Mutating a minibinder against a Methanosarcina ArsR family regulator

The starting design is an 80-residue helical minibinder modeled against an ArsR family transcriptional regulator from Methanosarcina, or possibly one domain of it.

Target: MEGIPTPLLKEIGCLYNSKVLHDRRTKILNVYTNQLKTIKEAEHIYGISSVITEGYADSISEKVKEGVPVELIVPLHIAEELKQSPYAEKLEILKSYSNFQLRYKSEDLKMGLIVTNKCLALSLYKKSGIEYDVTTGLFSSDPKAIEWGERLFGYYKTHSEVKLHGNHAL

Starting design: MTLLQLFRLKAKKFLKGESPEEIKEIIKILLKNVMEYLKKTKNPSEHKQYKKMKKMLKEMLKLVESGKPKGLDKIYKKYA

The two are predicted to dock like this:
């Protein structure tokens, strides 16, 4: 699986009991709406995403304002998008919260990750950017899967080609 | 991206390679799905996006029903 470091790939068996959600014609936003539910129920959030929408931005903002710890890693093109309308004002407000951290990477991320106290949500990307396809999501409440996801987030936080634009601060 | 743009990518995938008759039926299913999201949403930003999805799908349906399925590429670009 692209974007997963070898040590974590060797332990991918932690995910075998995961629920696989698919988008269907009758439920075309199934993966997306379950991701939003995961965010809304969280008491802490570690997130990696190459996608931003109004729903993600609104739900993350709400959790940050509630005092929930939120750490996000996004590629540069998403970081630039967050500085524009309609996200710019929301981002400026969230920067004042000590429980919010936003980090950037120079390369596209070929997966999406949401790790909370309650679950792991792993999104399978076909291609970053224009050809991005998120019709399948892996969801698990298994403590081993959650721990695996936390390690994956930690890898991206501290390793490889991560560029921290001088706004890492918090 | 907007929620509309995410929806556009997903819809395009379900319509890829389908016959004109299947495209018409899939669009009708997607319209029903979007109408249900419209009824359930409490988020004003998402409601606005669902309205745009409905508009996009109605334009697509009109083109397919009038025998102009190649026009779908223009609609995808319009809502890109």
């Amino acid at each position: 699986m692209e974007g997963i470091p070898t040590p974590l790939l060797k332990e991918i068996g932690c995910l075998y009991n995961s629920k696989v959600l698919h988008d269907r014609r009758t439920k075309i936003l199934n993966v997306y709406t379950n991701q939003l539910k995961t965010i809304k129920e969280a008491e802490h959030i570690y997130g990696i995403s190459s996608v931003i929408t109004e729903g993600y931005a609104d739900s993350i903002s709400e959790k940050v304002k509630e005092g929930v710890p939120v750490e996000l890693i996004v590629p540069l093109h998403i970081a630039e998008e967050l500085k524009q309308s309609p996200y710019a004002e929301k981002l400026e407000i969230l920067k004042s919260y000590s429980n919010f951290q936003l980090r950037y990477k120079s390369e596209d991320l070929k997966m999406g990750l949401i790790v909370t106290n309650k679950c792991l949500a792993l999104s399978l990307y076909k291609k970053s950017g224009i050809e991005y396809d998120v019709t399948t999501g892996l969801f698990s409440s298994d403590p081993k899967a959650i721990e695996w996801g936390e390690r994956l987030f930690g890898y991206y936080k501290t390793h490889s080609e991560v560029k921290l634009h001088g706004n890492h601060a918090l | 991206m907007t929620l509309l743009q995410l929806f556009r990518l997903k819809a395009k995938k379900f319509l890829k390679g389908e016959s004109p008759e299947e495209i018409k039926e899939i669009i009708k299913i997607l319209l029903k799905n979007v109408m249900e999201y419209l009824k359930k949403t409490k988020n004003p930003s998402e409601h606005k996006q669902y309205k745009k999805m409905k508009k996009m799908l109605k334009e697509m349906l009109k083109l397919v029903e009038s025998g102009k399925p190649k026009g779908l590429d223009k609609i995808y670009k319009k809502y890109a």

The binder's M1 pairs backbone to backbone with target I52. Along its first helix, L3 rests against target L29 and Y32, K10 and K13 form salt bridges with target D23 and D133 respectively, and F14 covers the target loop around R25 and I28. The second helix follows that loop to target L29, while the start of the third faces target Y32 and E54. All structures and effects on binding here are computed, and none has been tested experimentally.

Each round mutates the baseline, the best design so far, and its mutations carry forward only if the prediction improves. Mutated positions always belong to the binder.

Does L3R/F7K/K10N/Y37H give better predicted affinity than the baseline has? No, far poorer, and the variant cannot be placed reliably on the target. Binder L3, F7 and Y37 normally cover target I28, L29 and Y32, while K10 pairs with target D23. Putting charges on a greasy patch and removing a salt bridge could both hurt, but this round cannot separate them.

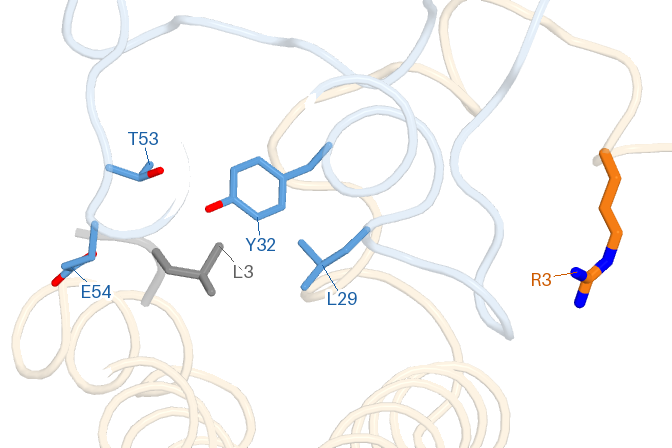
L3R, laid onto the earlier design's pose near target L29, Y32, T53 and E54, with the old side chain gray, the new one orange and target residues blue. Only one of the repeated predictions is pictured each time, with dashes for its possible hydrogen bonds; the discussion ignores those that don't recur across predictions.

Would ordering L3Q be expected to give me a better binder? No, a much worse one. Glutamine still meets target Y32 but gives up leucine's contact with target L29 and the backbone hydrogen bond to target E54. Contacts from binder M1, N43 and S45 also disappear. A polar amide seems a poor substitute for a hydrocarbon that helps seat this end of the helix.

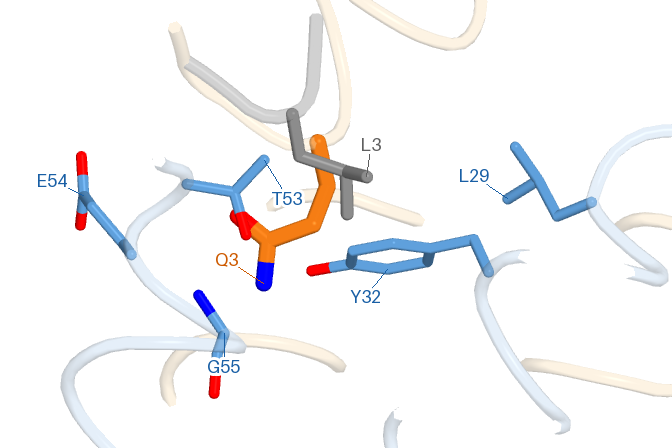
L3Q beside target L29, Y32, T53, E54 and G55.

True or false: relative to the baseline, L3W/E22W is predicted to favor binding. False; it strongly disfavors it, and no dependable model of the complex emerges. Binder E22 has no consistent partner in the baseline, whereas L3 lies against target L29 and Y32. Tryptophan may be too bulky there, though the second mutation could contribute.

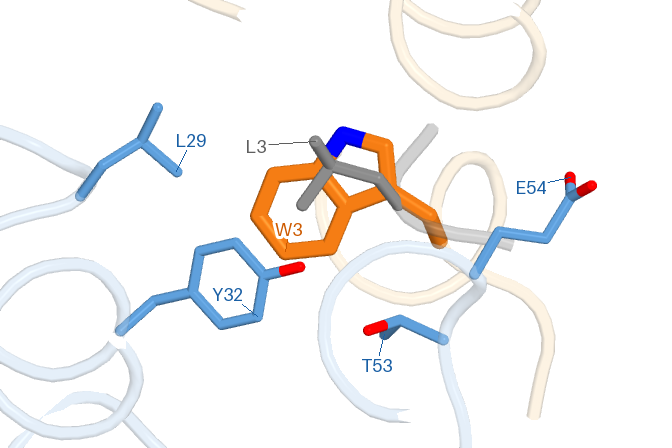
L3W with target L29, Y32, T53 and E54.

Which tag fits the predicted binding of K10R/K13Q: better, worse or tie? Worse, by a wide margin. Binder R10 keeps the salt bridge to target D23 and the hydrogen bond to the target V134 backbone, and adds a bridge to target D133, but leaves target L29. Binder Q13 loses lysine's hold on target D133 and T135. Removing a positive charge opposite an aspartate is a plausible cost, although neither mutation is tried alone.

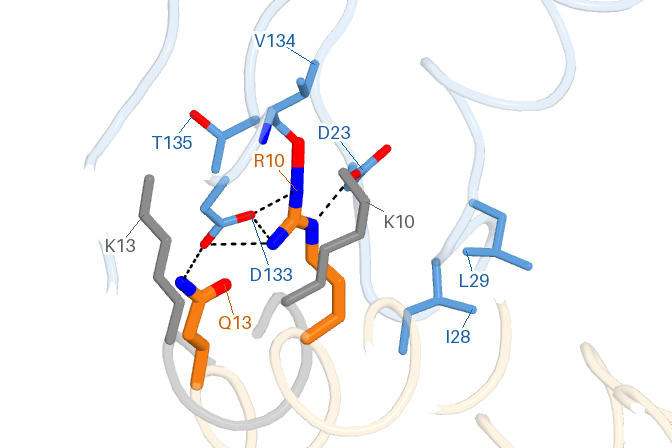
K10R/K13Q among target D23, I28, L29, D133, V134 and T135.

Is the binder's predicted affinity improved by S45G? It appears so, and G45 enters the baseline. Serine leans on target E54 from the third helix, while glycine only grazes it. Elsewhere, binder L3 reaches target T53, binder L9 reaches target V134, and binder L6 leaves target Y32. Binder M1 trades hydrogen bonds with target E81 and Y87 for backbone pairing with target S50. Removing the side chain may let the binder settle differently, but the local contact does not explain the gain.

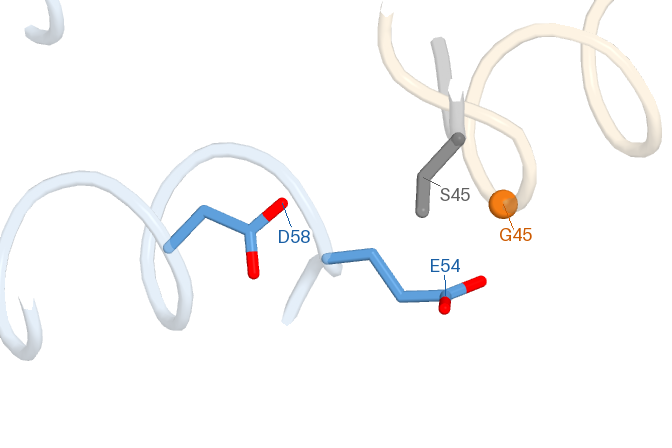
S45G near target E54 and D58.

Does L9M/N43S give better modeled affinity than the baseline has? Yes, and both mutations are kept. In the first helix, methionine exchanges leucine's contact with target V134 for a stretch of strand comprising target S128, E131 and D133. In the loop before the third helix, serine preserves asparagine's hydrogen bond to target D58 and also nestles against it. Methionine's flexible reach, serine's compact fit or both could account for the gain.

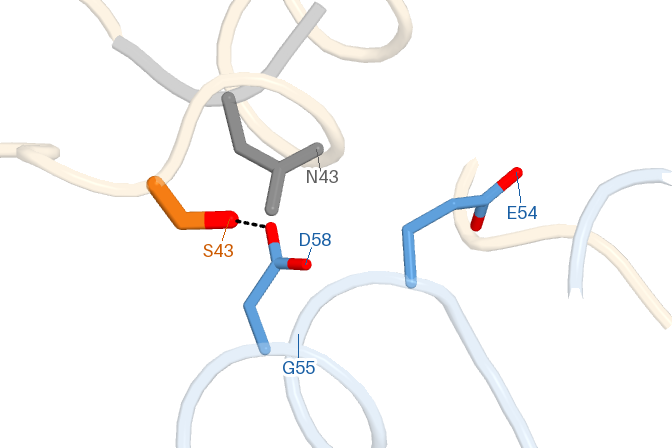
N43S alongside target E54, G55 and D58.

Would ordering M1F/L3Y give me a better binder, going by the prediction? No, a far worse one, with no trustworthy placement on the target. In the baseline, M1 touches target V51 and E131 while its backbone bonds to target I52, E81 and Y87, and L3 meets target L29 and Y32. Rigid aromatic rings may not fit this closely held end of the binder.

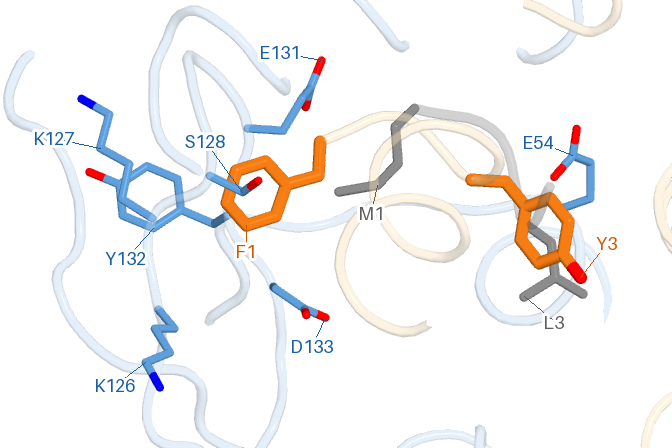
M1F/L3Y laid onto the earlier design's pose, with target E54, K126, S128, E131 and D133.

True or false: F14L/E22G/E46V/Q49R would favor binding in the model. False; it heavily disfavors it, leaving the bound arrangement uncertain. Binder F14 covers target R24, R25 and I28 in the baseline, and E22 now forms a salt bridge with target R25. On the third helix, E46 and Q49 hydrogen-bond to target Y32 and E54 respectively. Every mutation alters a side chain in use, so none can be singled out.

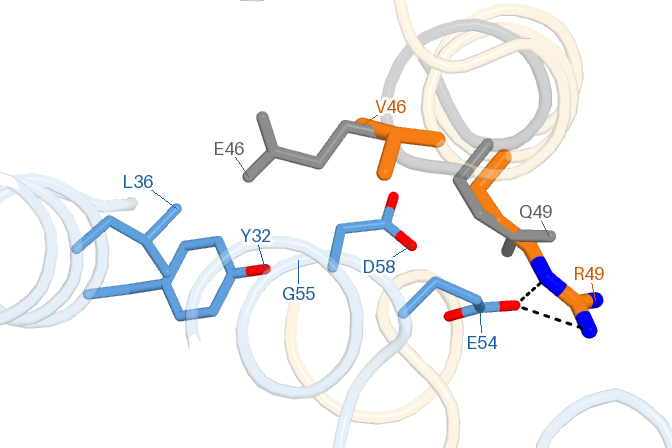
E46V/Q49R facing target Y32, L36, E54, G55 and D58.

How should L3Y be tagged for predicted binding: better, worse or tie? Worse, and greatly so. Tyrosine keeps target Y32 and reaches target T53 but loses target L29, and its backbone bonds to target I52 instead of E54. Binder M1 also lets go of target E81 and Y87. The larger ring seems to displace the start of the chain, and it could be enough to explain the M1F/L3Y result.

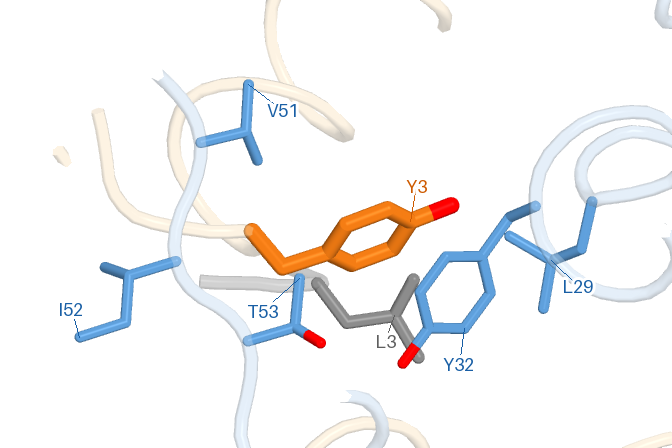
L3Y with the old binder laid onto the new pose, near target L29, Y32, V51, I52 and T53.

Is this binder improved by L3Y/K10D? It appears not; predicted binding worsens sharply, and the model finds no convincing fit. Tyrosine at position 3 is already costly alone. Binder K10 bridges target D23 and D133 in the baseline, so aspartate there probably turns attraction into repulsion, though its share of the loss is unknown.

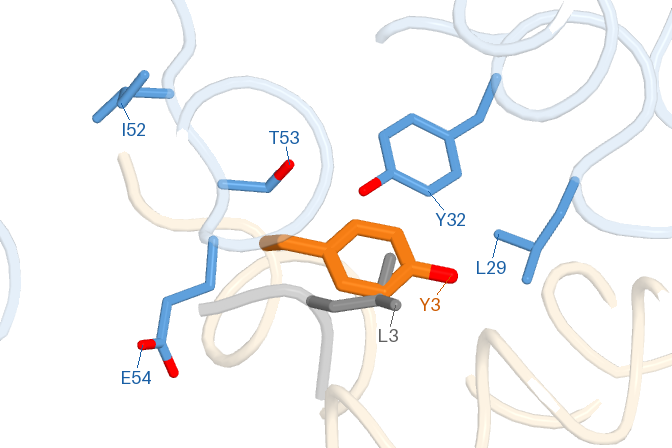
L3Y amid target L29, Y32, I52, T53 and E54.

Does L6S give better computed affinity than the baseline has? No, poorer affinity. Leucine in the first helix lies against target D133, and serine replaces that contact with a hydrogen bond. Meanwhile binder M1 loses its bonds to target I52, E81 and Y87, and binder K13 comes near the like charge of target K126. The new hydrogen bond apparently cannot repay the lost bulk and the accompanying rearrangement.

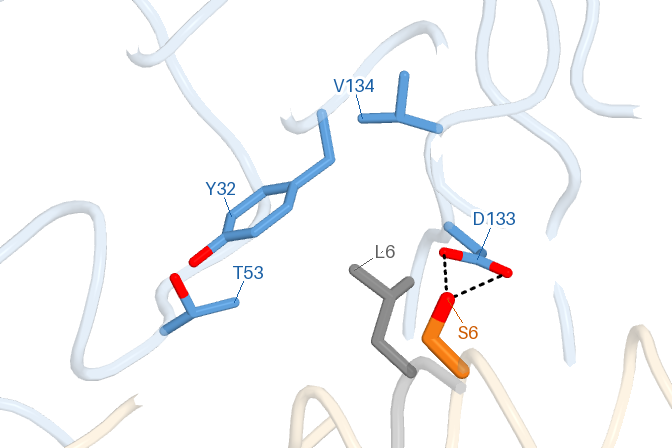
L6S next to target Y32, T53, D133 and V134.

Should I expect a better binder if I order E18V/Y37F/P44T/Y50W? No, a much worse one is predicted. Binder positions 18 and 44 only skim the target before and after. Phenylalanine at 37 lacks tyrosine's hydroxyl and loses both the hydrogen bond to the target L29 backbone and steady contact with that residue. Tryptophan at 50 hardly reaches target L29, where tyrosine sits firmly. A loosened grip on this leucine is the likeliest explanation, though no mutation is isolated.

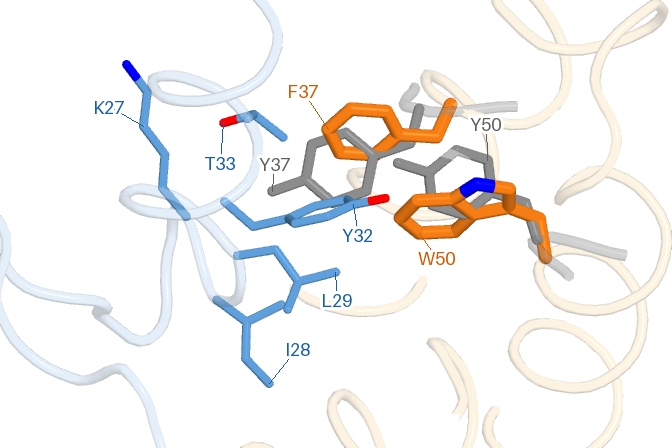
Y37F/Y50W around target K27, I28, L29, Y32 and T33.

True or false: relative to the baseline, Q5N/K13R/E21K/L30F is predicted to favor binding. True, and all four mutations carry forward. Binder R13 retains the salt bridge to target D133 and also lies along target K126. In the second helix, F30 keeps leucine's contact with target I28 and extends to target R25, whose long side chain suits an aromatic face. Binder L6 gains target Y32 and T53, although L3 leaves target L29. Positions 5 and 21 have no lasting target contact either way, so the larger side chains at 13 and 30 are the more likely contributors.

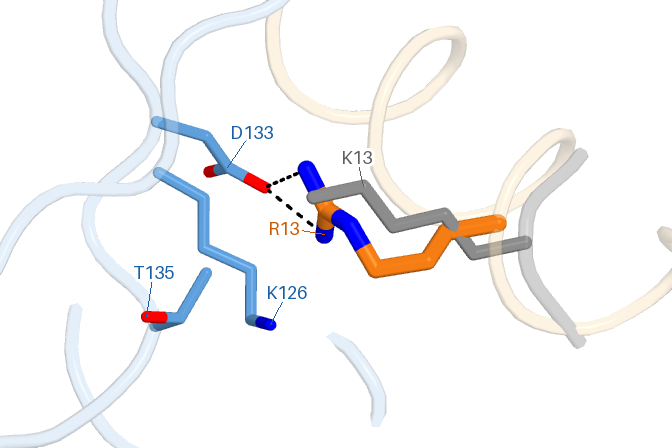
K13R beside target K126, D133 and T135.

Better, worse or tie: which describes the predicted binding of T2S? A tie, so the baseline keeps T2. Threonine rests on target E54, while serine only brushes target T53, E54 and Y87. The methyl group at this loop position appears to add little.

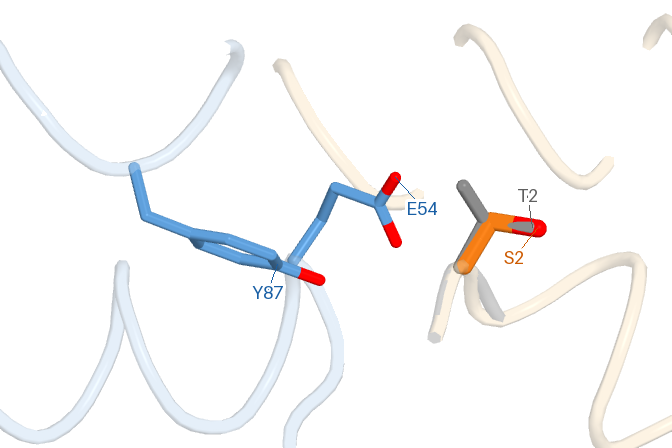
T2S near target E54 and Y87.

Is this binder improved by L3S/M9Y/K10I/Y37L? It appears not; modeled binding is far weaker, and the variant's position is unresolved. Serine offers less surface than leucine to target Y32 and T53, and tyrosine puts a stiff ring where methionine follows the target strand. Isoleucine cannot form salt bridges with target D23 and D133, nor can leucine's side chain hydrogen-bond to the target L29 backbone. Any of these could contribute.

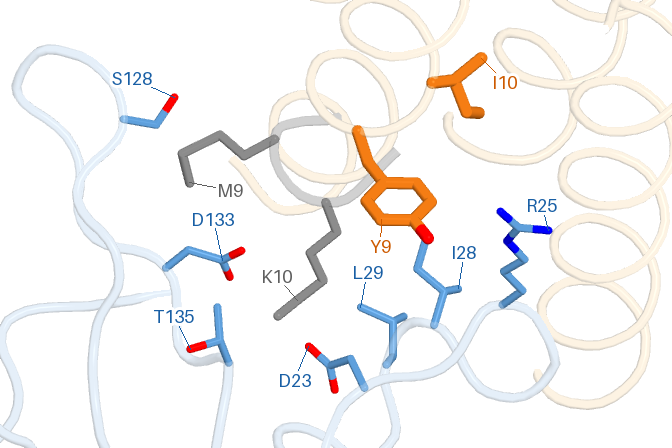
M9Y/K10I laid onto the earlier design's pose, with target D23, I28, L29, S128 and D133.

Does M9R/A11L/F14N/E18F give better predicted affinity than the baseline has? No, much poorer. Binder R9 gains a salt bridge to target E131 but leaves target S128 and D133, and L11 loses alanine's faint touch on target I28. Binder N14 scarcely meets target R25, whereas phenylalanine spans target D23, R24, R25 and I28. Binder F18 lies against target R25, but the salt bridges to that arginine from E18 and E22 vanish. Losing both cover and charge pairing on this loop probably outweighs the new bridge.

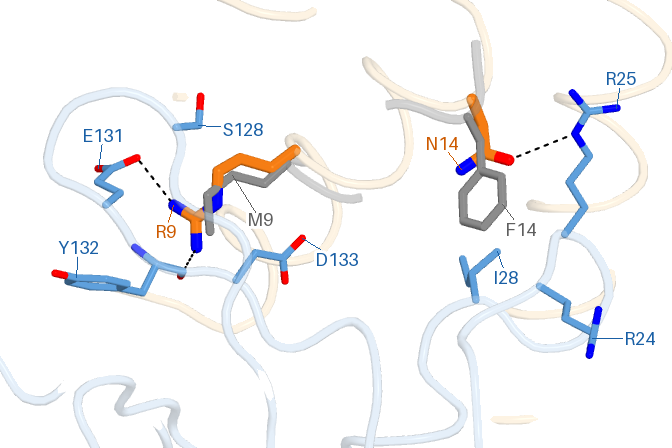
M9R/F14N with target R24, R25, I28, S128, E131 and D133.

Would ordering L6F/R13N be expected to give me a better binder? No, a far worse one, for which no reliable complex is found. Binder L6 fits among target Y32, T53 and D133, where a ring may be crowded. Asparagine lacks the reach and charge that R13 brings to target K126 and D133. This echoes K10R/K13Q, although position 13 never changes alone.

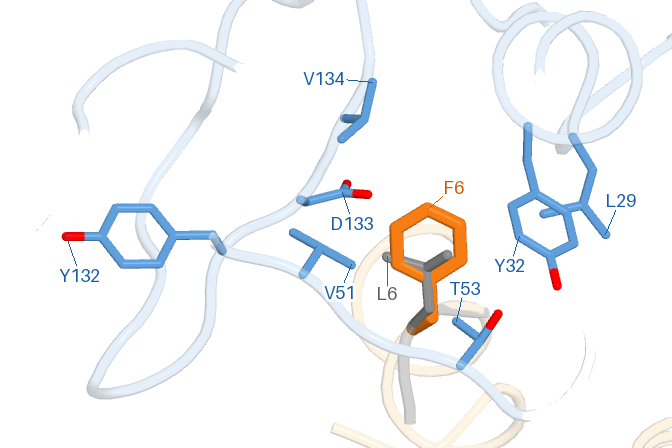
L6F among target L29, Y32, T53, D133 and V134.

The best design overall carries Q5N/L9M/K13R/E21K/L30F/N43S/S45G. It has a confidently modeled interface and is predicted to bind far better than the starting design.

Final design: MTLLNLFRMKAKRFLKGESPKEIKEIIKIFLKNVMEYLKKTKSPGEHKQYKKMKKMLKEMLKLVESGKPKGLDKIYKKYA

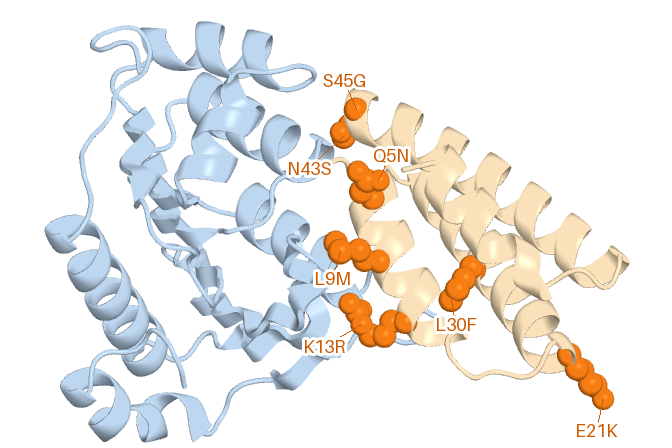
The whole final complex, with the target pale blue, the binder pale orange and side chains that differ from the start as orange spheres.

For this target, the predictions favor a first helix seated by medium-sized nonpolar side chains. The clearest case is leucine at binder position 3, beside target Y32, where either glutamine or tyrosine alone is very costly. Leucine also beats serine at 6. Rounds with combined mutations suggest keeping K10 and a positive residue at 13 opposite target D23 and D133, aromatic F14 over the target's R25 and I28 loop, acidic E18 and E22 near target R25, and tyrosines at 37 and 50 around target L29.

The predicted gains come with glycine at 45 and, as parts of larger changes, serine at 43 near target D58, methionine at 9 along the target strand, arginine at 13 and phenylalanine at 30. Position 2 accepts either threonine or serine. The predictions argue against polar or bulky replacements for L3 and, less directly, against removing the charges that face the target's aspartates or stripping aromatic cover from its loop.